A binder at this site had to cover exposed aromatic and aliphatic side chains while accommodating the charges around them: arginines on a helix to one side, aspartates on a strand and loop to the other. The target was a bacterial DNA polymerase beta domain protein region, and the binder a helical miniprotein of 75 residues. All structures and outcomes here came from computational prediction, so real binding may differ.

Target: MAEATTAAVLERLPEIVRQIVRRFRPRKIILFGSYAYGQPHEGSDLDLLVVTANPPPRGEQWKVAREFSRLSSVPVQLVFMSPETFEETRDVVGGLAYPAHHRGKVLYEADT

Starting binder: SEEEEEEEREMDAVLERIVERLEEAEANGDEEMLQKILNILQSMYSSGKYPRSVRQMIKSLIRLVIMAIVEVRLQ

A model of the two together, with the target as the first chain:
Amino acid sequence: MAEATTAAVLERLPEIVRQIVRRFRPRKIILFGSYAYGQPHEGSDLDLLVVTANPPPRGEQWKVAREFSRLSSVPVQLVFMSPETFEETRDVVGGLAYPAHHRGKVLYEADT
Amino acid sequence: SEEEEEEEREMDAVLERIVERLEEAEANGDEEMLQKILNILQSMYSSGKYPRSVRQMIKSLIRLVIMAIVEVRLQ
């Protein structure tokens, strides 16, 4: 049951990534949380860290996460940060970038 | 269900007002206000009062506030 749900979520993931890339042109998208290294269950969030030069305003981030949740039929959590904030915080234990950097799966990285 | 959808709609309005307060606090560099907002949201999340869909919305907003605090501190 949980494995079938996980497979269905992961099957949707490439399209979610493509839409994020089209809309935000990020430097990097990192999968973290239960779908990356935990044990996802029914209702588990799909956790994505989006590293982009110009993170959108908080109101837009709020609306976008909810929009993607509806499209994917899975709760989607998006964390946006600039490359500078990512570099400054990726080794801070307890910060949001820490688990993404150390245990996450890079789903997309722009060519440098 | 219809009841869950109505509660989600009502909470959506509440949480959207909190987003507005969060944006104002971040723009003003007001870390104290951001911490207050964070404490309120964390209390709501841990209360166990809300259905899963509402808890997920609260969790999303908690992360937005955490990022706002980070950005204010890095300024």

The binder's first helix lay against target Arg58, Trp62 and Arg66. Its third helix also met Trp62 and extended across target Asp45, Asp47, Gln77, Val79 and Leu96. Each design was built on and compared with the incumbent, the best design up to that point.

With p.Asp12Glu, the modelled interaction became much weaker. In the binder's first helix, Asp12 had formed a salt bridge with target Arg66. The longer glutamate kept it and also touched target Trp62, while binder Gln56 switched its hydrogen bond from target Asp45 to Ser69. These shifts did not readily explain so large a drop.

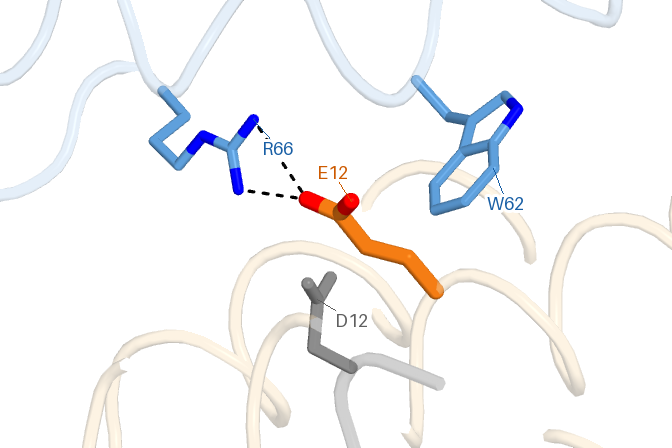
Binder p.Asp12Glu near target Trp62 and Arg66, with the old side chain gray, the new one orange and target residues blue. Each close-up shows one of several predicted models, with close polar atoms joined by dashes; the text goes by what most predictions agree on, which may be fewer bonds.

The third-helix substitution p.Met57Tyr ranked far lower than the starting design. Methionine had rested on target Trp62. Tyrosine reached Arg66 as well, but binder Ser60 lost contact with Trp62 and binder Met67 with target Val79, suggesting that the rigid ring disturbed the seating of the helix.

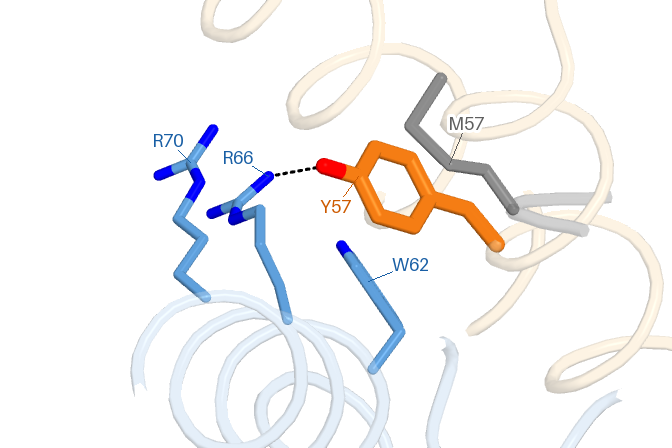
Binder p.Met57Tyr with target Trp62, Arg66 and Arg70.

For p.Lys59Tyr, also in the third helix, the rank was essentially unchanged. Lysine had paired with target Asp45 and leaned on Gln77, whereas tyrosine kept only the Gln77 contact. That salt bridge appeared dispensable.

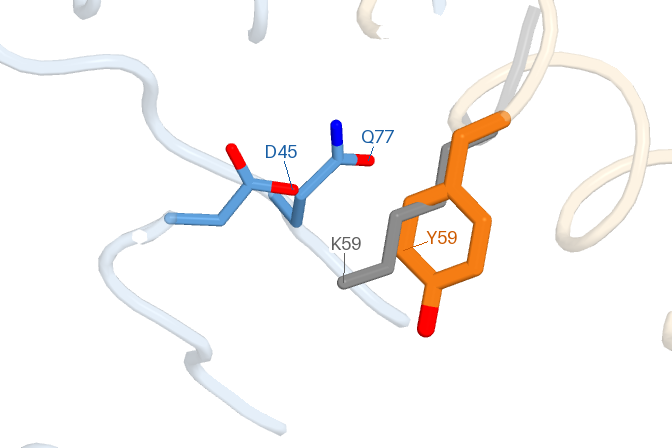
Binder p.Lys59Tyr beside target Asp45 and Gln77.

The substitution p.Leu64Lys was computed to be strongly unfavorable. Leucine had nestled against target Gln61 and Trp62 from the third helix. The lysine variant could not be placed reliably on the target, so its contacts were unknown. A plausible cause was the cost of burying a charge beside the tryptophan ring.

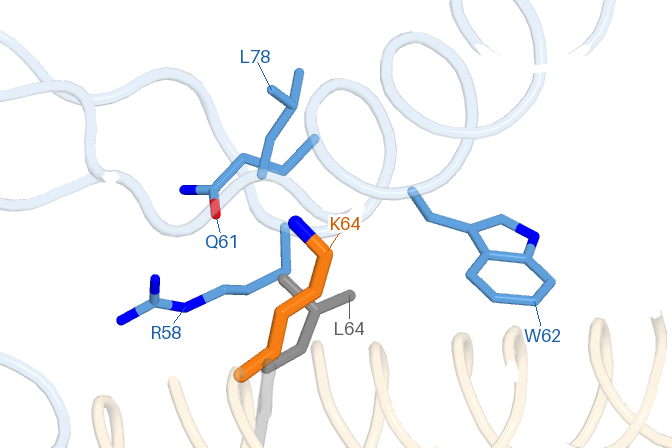
Binder p.Leu64Lys, laid onto the earlier design's pose, with target Arg58, Gln61, Trp62 and Leu78.

Predicted binding stayed about level with p.Arg52Ile. This third-helix arginine had touched the target's loop residue Gly43, and isoleucine made no consistent contact, which implied that the position contributed little.

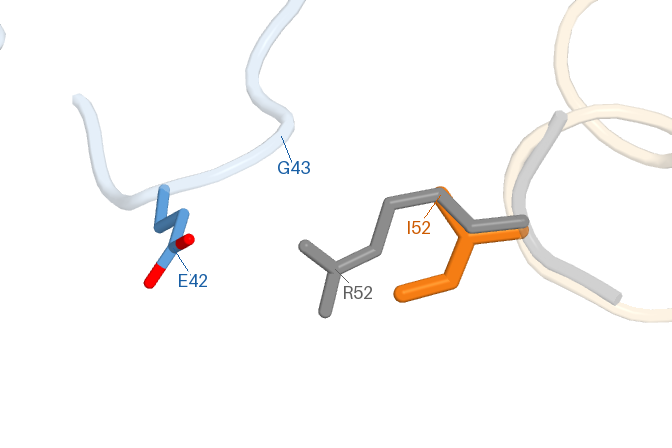
Binder p.Arg52Ile near target Glu42 and Gly43.

Together, p.Glu23Leu/p.Met67Trp were predicted to weaken binding greatly. In the first helix, Glu23 had lain against target Arg58 and hydrogen-bonded to the backbone of Gly59; leucine only grazed them. In the third, tryptophan retained methionine's contacts with target Val79, Met81 and Leu96 and added Arg58. The lost hydrogen bond, the extra bulk or both could have been responsible.

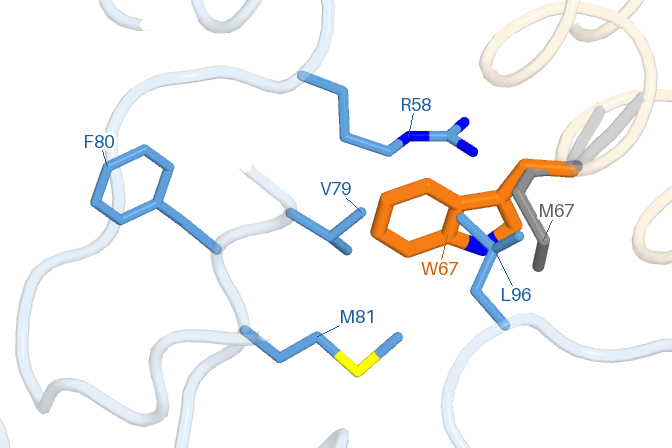
Binder p.Met67Trp with target Arg58, Val79, Phe80, Met81 and Leu96, the old binder laid onto the new pose.

The design carrying p.Leu64Trp was far inferior by the score. Tryptophan left the leucine's place against target Gln61 and Trp62 and lay on Arg58 and Gly59. Further along the helix, binder Met67 and Leu74 lost target Val79 and Glu88, respectively. Taken with the lysine result, this suggested a need for a nonpolar side chain of moderate size.

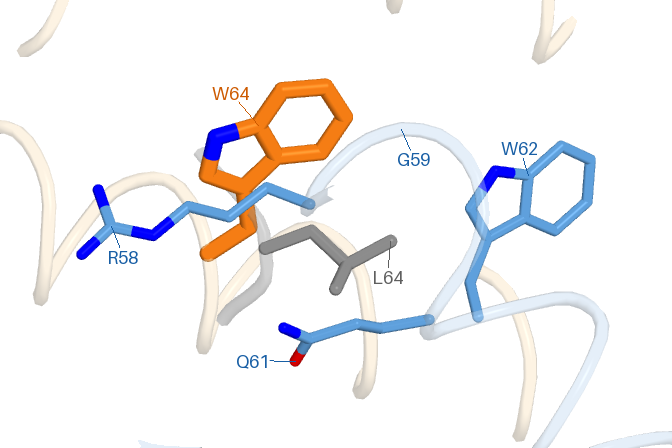
Binder p.Leu64Trp among target Arg58, Gly59, Gln61 and Trp62.

Introducing p.Arg63Ser made little difference to the rank. From the third helix, arginine had covered target Phe32 and Leu96 and formed a salt bridge with Asp47, while serine merely brushed Gln77 and Leu96. Perhaps the cost of confining a long, charged side chain had offset the value of its contacts.

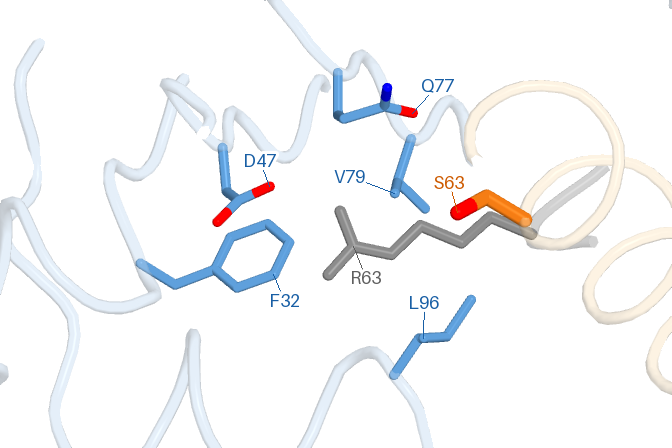
Binder p.Arg63Ser with target Phe32, Asp47, Gln77, Val79 and Leu96.

With p.Glu16Asp, the modelled interaction got stronger, and this design became the incumbent. The first-helix glutamate had made only glancing contact with target Lys63. Aspartate hydrogen-bonded to target Trp62 and formed a salt bridge with Arg66. Being one methylene shorter apparently put the same charge where both partners could reach it.

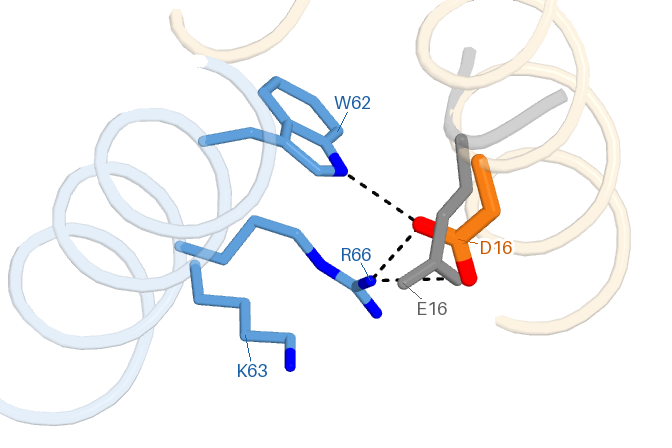
Binder p.Glu16Asp near target Trp62, Lys63 and Arg66.

On that background, p.Glu26Lys was computed to be unfavorable. Lysine still lay against target Arg58, but replaced the glutamate's salt bridge with neighboring positive charges. Back along the first helix, Asp16 lost its bonds to target Trp62 and Arg66, and Val19 left Trp62. Repulsion may have shifted the helix.

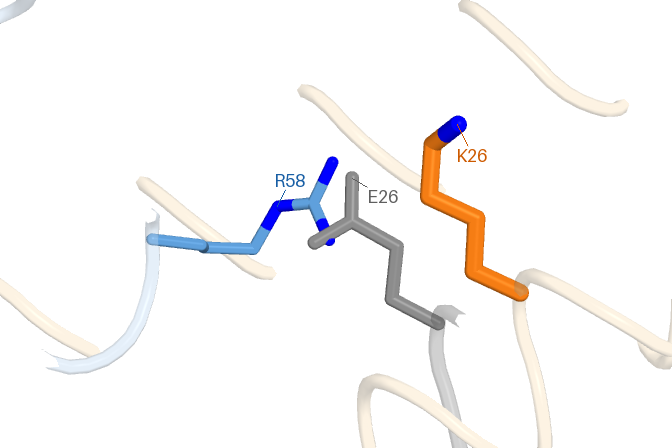
Binder p.Glu26Lys beside target Arg58.

The pair p.Glu6Arg/p.Arg63Tyr was predicted to strengthen binding, and both substitutions joined Asp16 in the incumbent. Binder position 6 had no lasting target contact before or after. Tyr63 kept the arginine's contacts with target Phe32 and Leu96, exchanged the Asp47 salt bridge for a hydrogen bond, and also lay against Asp47, Gln77 and Val79. Binder Met57 gained target Ala65 and Arg66, and binder Lys59 paired with Asp47. A ring with a polar tip plausibly suited this largely nonpolar patch bordered by an acid, though neither substitution was tested alone.

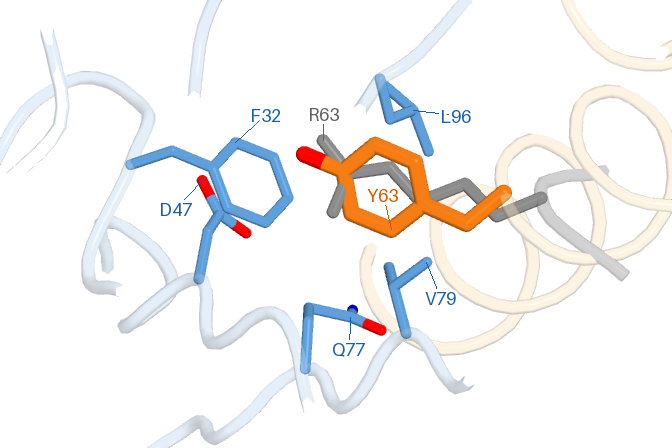
Binder p.Arg63Tyr with target Phe32, Asp47, Gln77, Val79 and Leu96.

Against this incumbent, p.Glu71Leu ranked lower. Near the end of the third helix, glutamate had touched and hydrogen-bonded to target Thr85. Leucine, unable to make that bond, scarcely reached Thr85 or Arg58, so the spot seemed to prefer a polar partner.

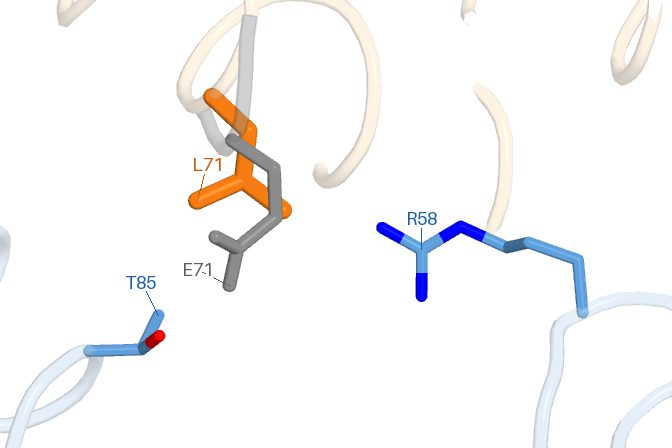
Binder p.Glu71Leu near target Arg58 and Thr85.

The substitution p.Arg52Lys was computed to be roughly neutral. In the incumbent, binder Arg52 had formed a salt bridge with target Glu3, whereas lysine found no regular partner. As with isoleucine, losing the arginine's contacts seemed to cost little.

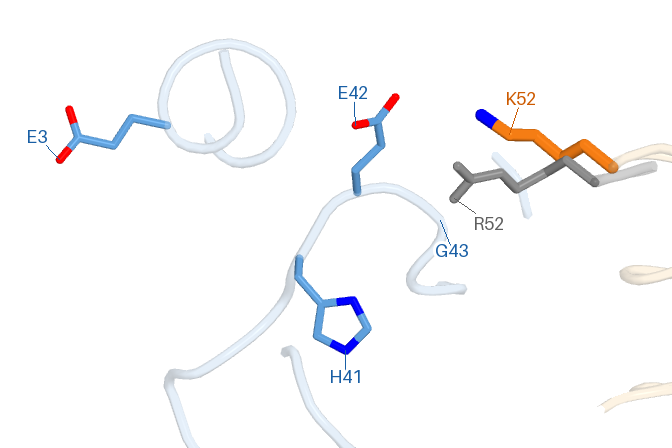
Binder p.Arg52Lys with target Glu3, His41, Glu42 and Gly43.

The design with p.Met57Phe was inferior by the score. Methionine had spanned target Trp62, Ala65 and Arg66, but phenylalanine touched only Trp62. Binder Asp16 also lost its bonds to Trp62 and Arg66, and binder Val19 came off Trp62. Both rings tried here fared worse than methionine, probably because a flexible chain fitted this crowded spot more easily.

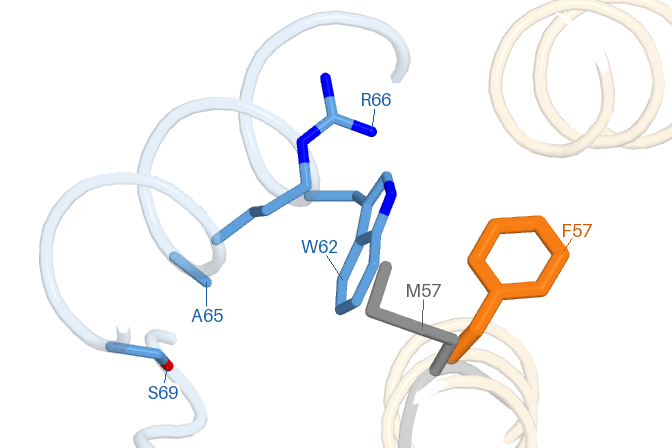
Binder p.Met57Phe among target Trp62, Ala65, Arg66 and Ser69.

Applied to the incumbent, p.Asp12Glu left the rank about where it was. Glutamate preserved the salt bridge with target Arg66 and also lay against that residue, this time without touching Trp62. The large penalty seen in the starting design was therefore dependent on context. Binder Asp16, now also holding Arg66, may have made the length at position 12 less important.

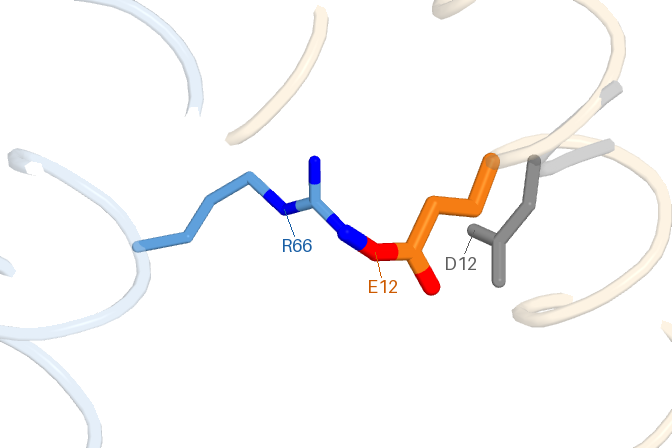
Binder p.Asp12Glu beside target Arg66.

Predicted binding was little altered by p.Met67Glu. Glutamate gave up methionine's contact with target Met81 but still lay on Val79 and Leu96, and it made hydrogen bonds involving backbone atoms with target Arg58 and Leu96. These polar contacts may have compensated for the lost nonpolar one. The incumbent kept methionine.

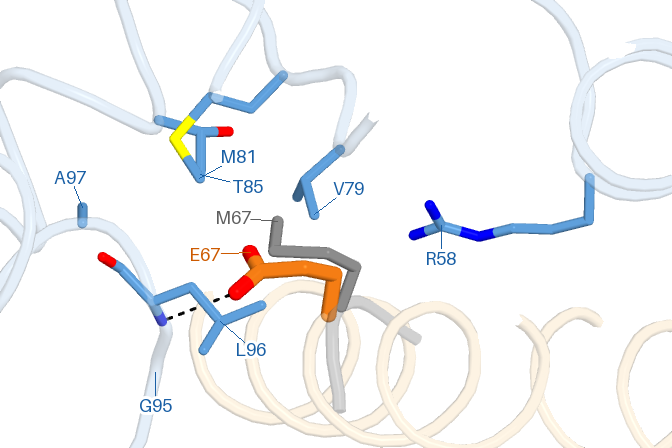
Binder p.Met67Glu with target Arg58, Val79, Met81, Thr85, Gly95, Leu96 and Ala97.

The best design overall carried p.Glu6Arg/p.Glu16Asp/p.Arg63Tyr. It ranked higher than the starting binder, and its interface was predicted with confidence.

Final binder: SEEEEREEREMDAVLDRIVERLEEAEANGDEEMLQKILNILQSMYSSGKYPRSVRQMIKSLIYLVIMAIVEVRLQ

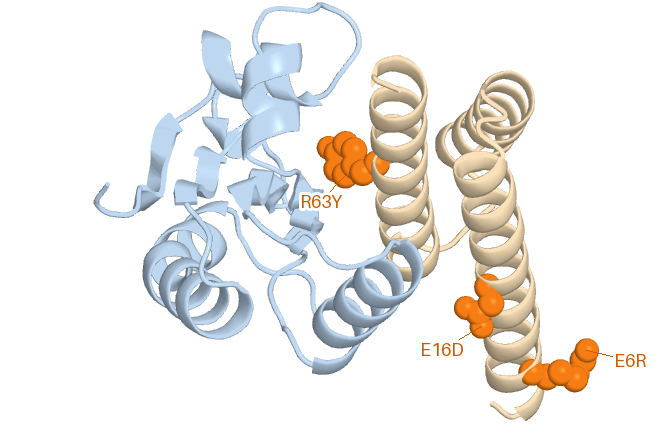
The final complex, with the target pale blue, the binder pale orange and side chains that differ from the start shown as orange spheres.

Overall, the predictions favored aliphatic side chains around target Trp62, especially binder Leu64 and the flexible Met57, accompanied by the unvaried Leu15, Val19 and Leu61. They also favored acids along the binder's first helix: aspartate at 16 for target Trp62 and Arg66, aspartate at 12 as the safer choice for Arg66, and glutamate at 26 for Arg58. On the third helix, Glu71 supplied a hydrogen bond to target Thr85, and Tyr63 was favored over the Phe32, Asp47 and Leu96 patch, although only in combination with binder Arg6.

Binder positions 52, 59 and 67 each tolerated at least one replacement without gain. The changes that the predictions argued against were lysine or tryptophan at 64, aromatic rings at 57, a positive charge at 26, leucine at 71, and the combination of leucine at 23 with tryptophan at 67.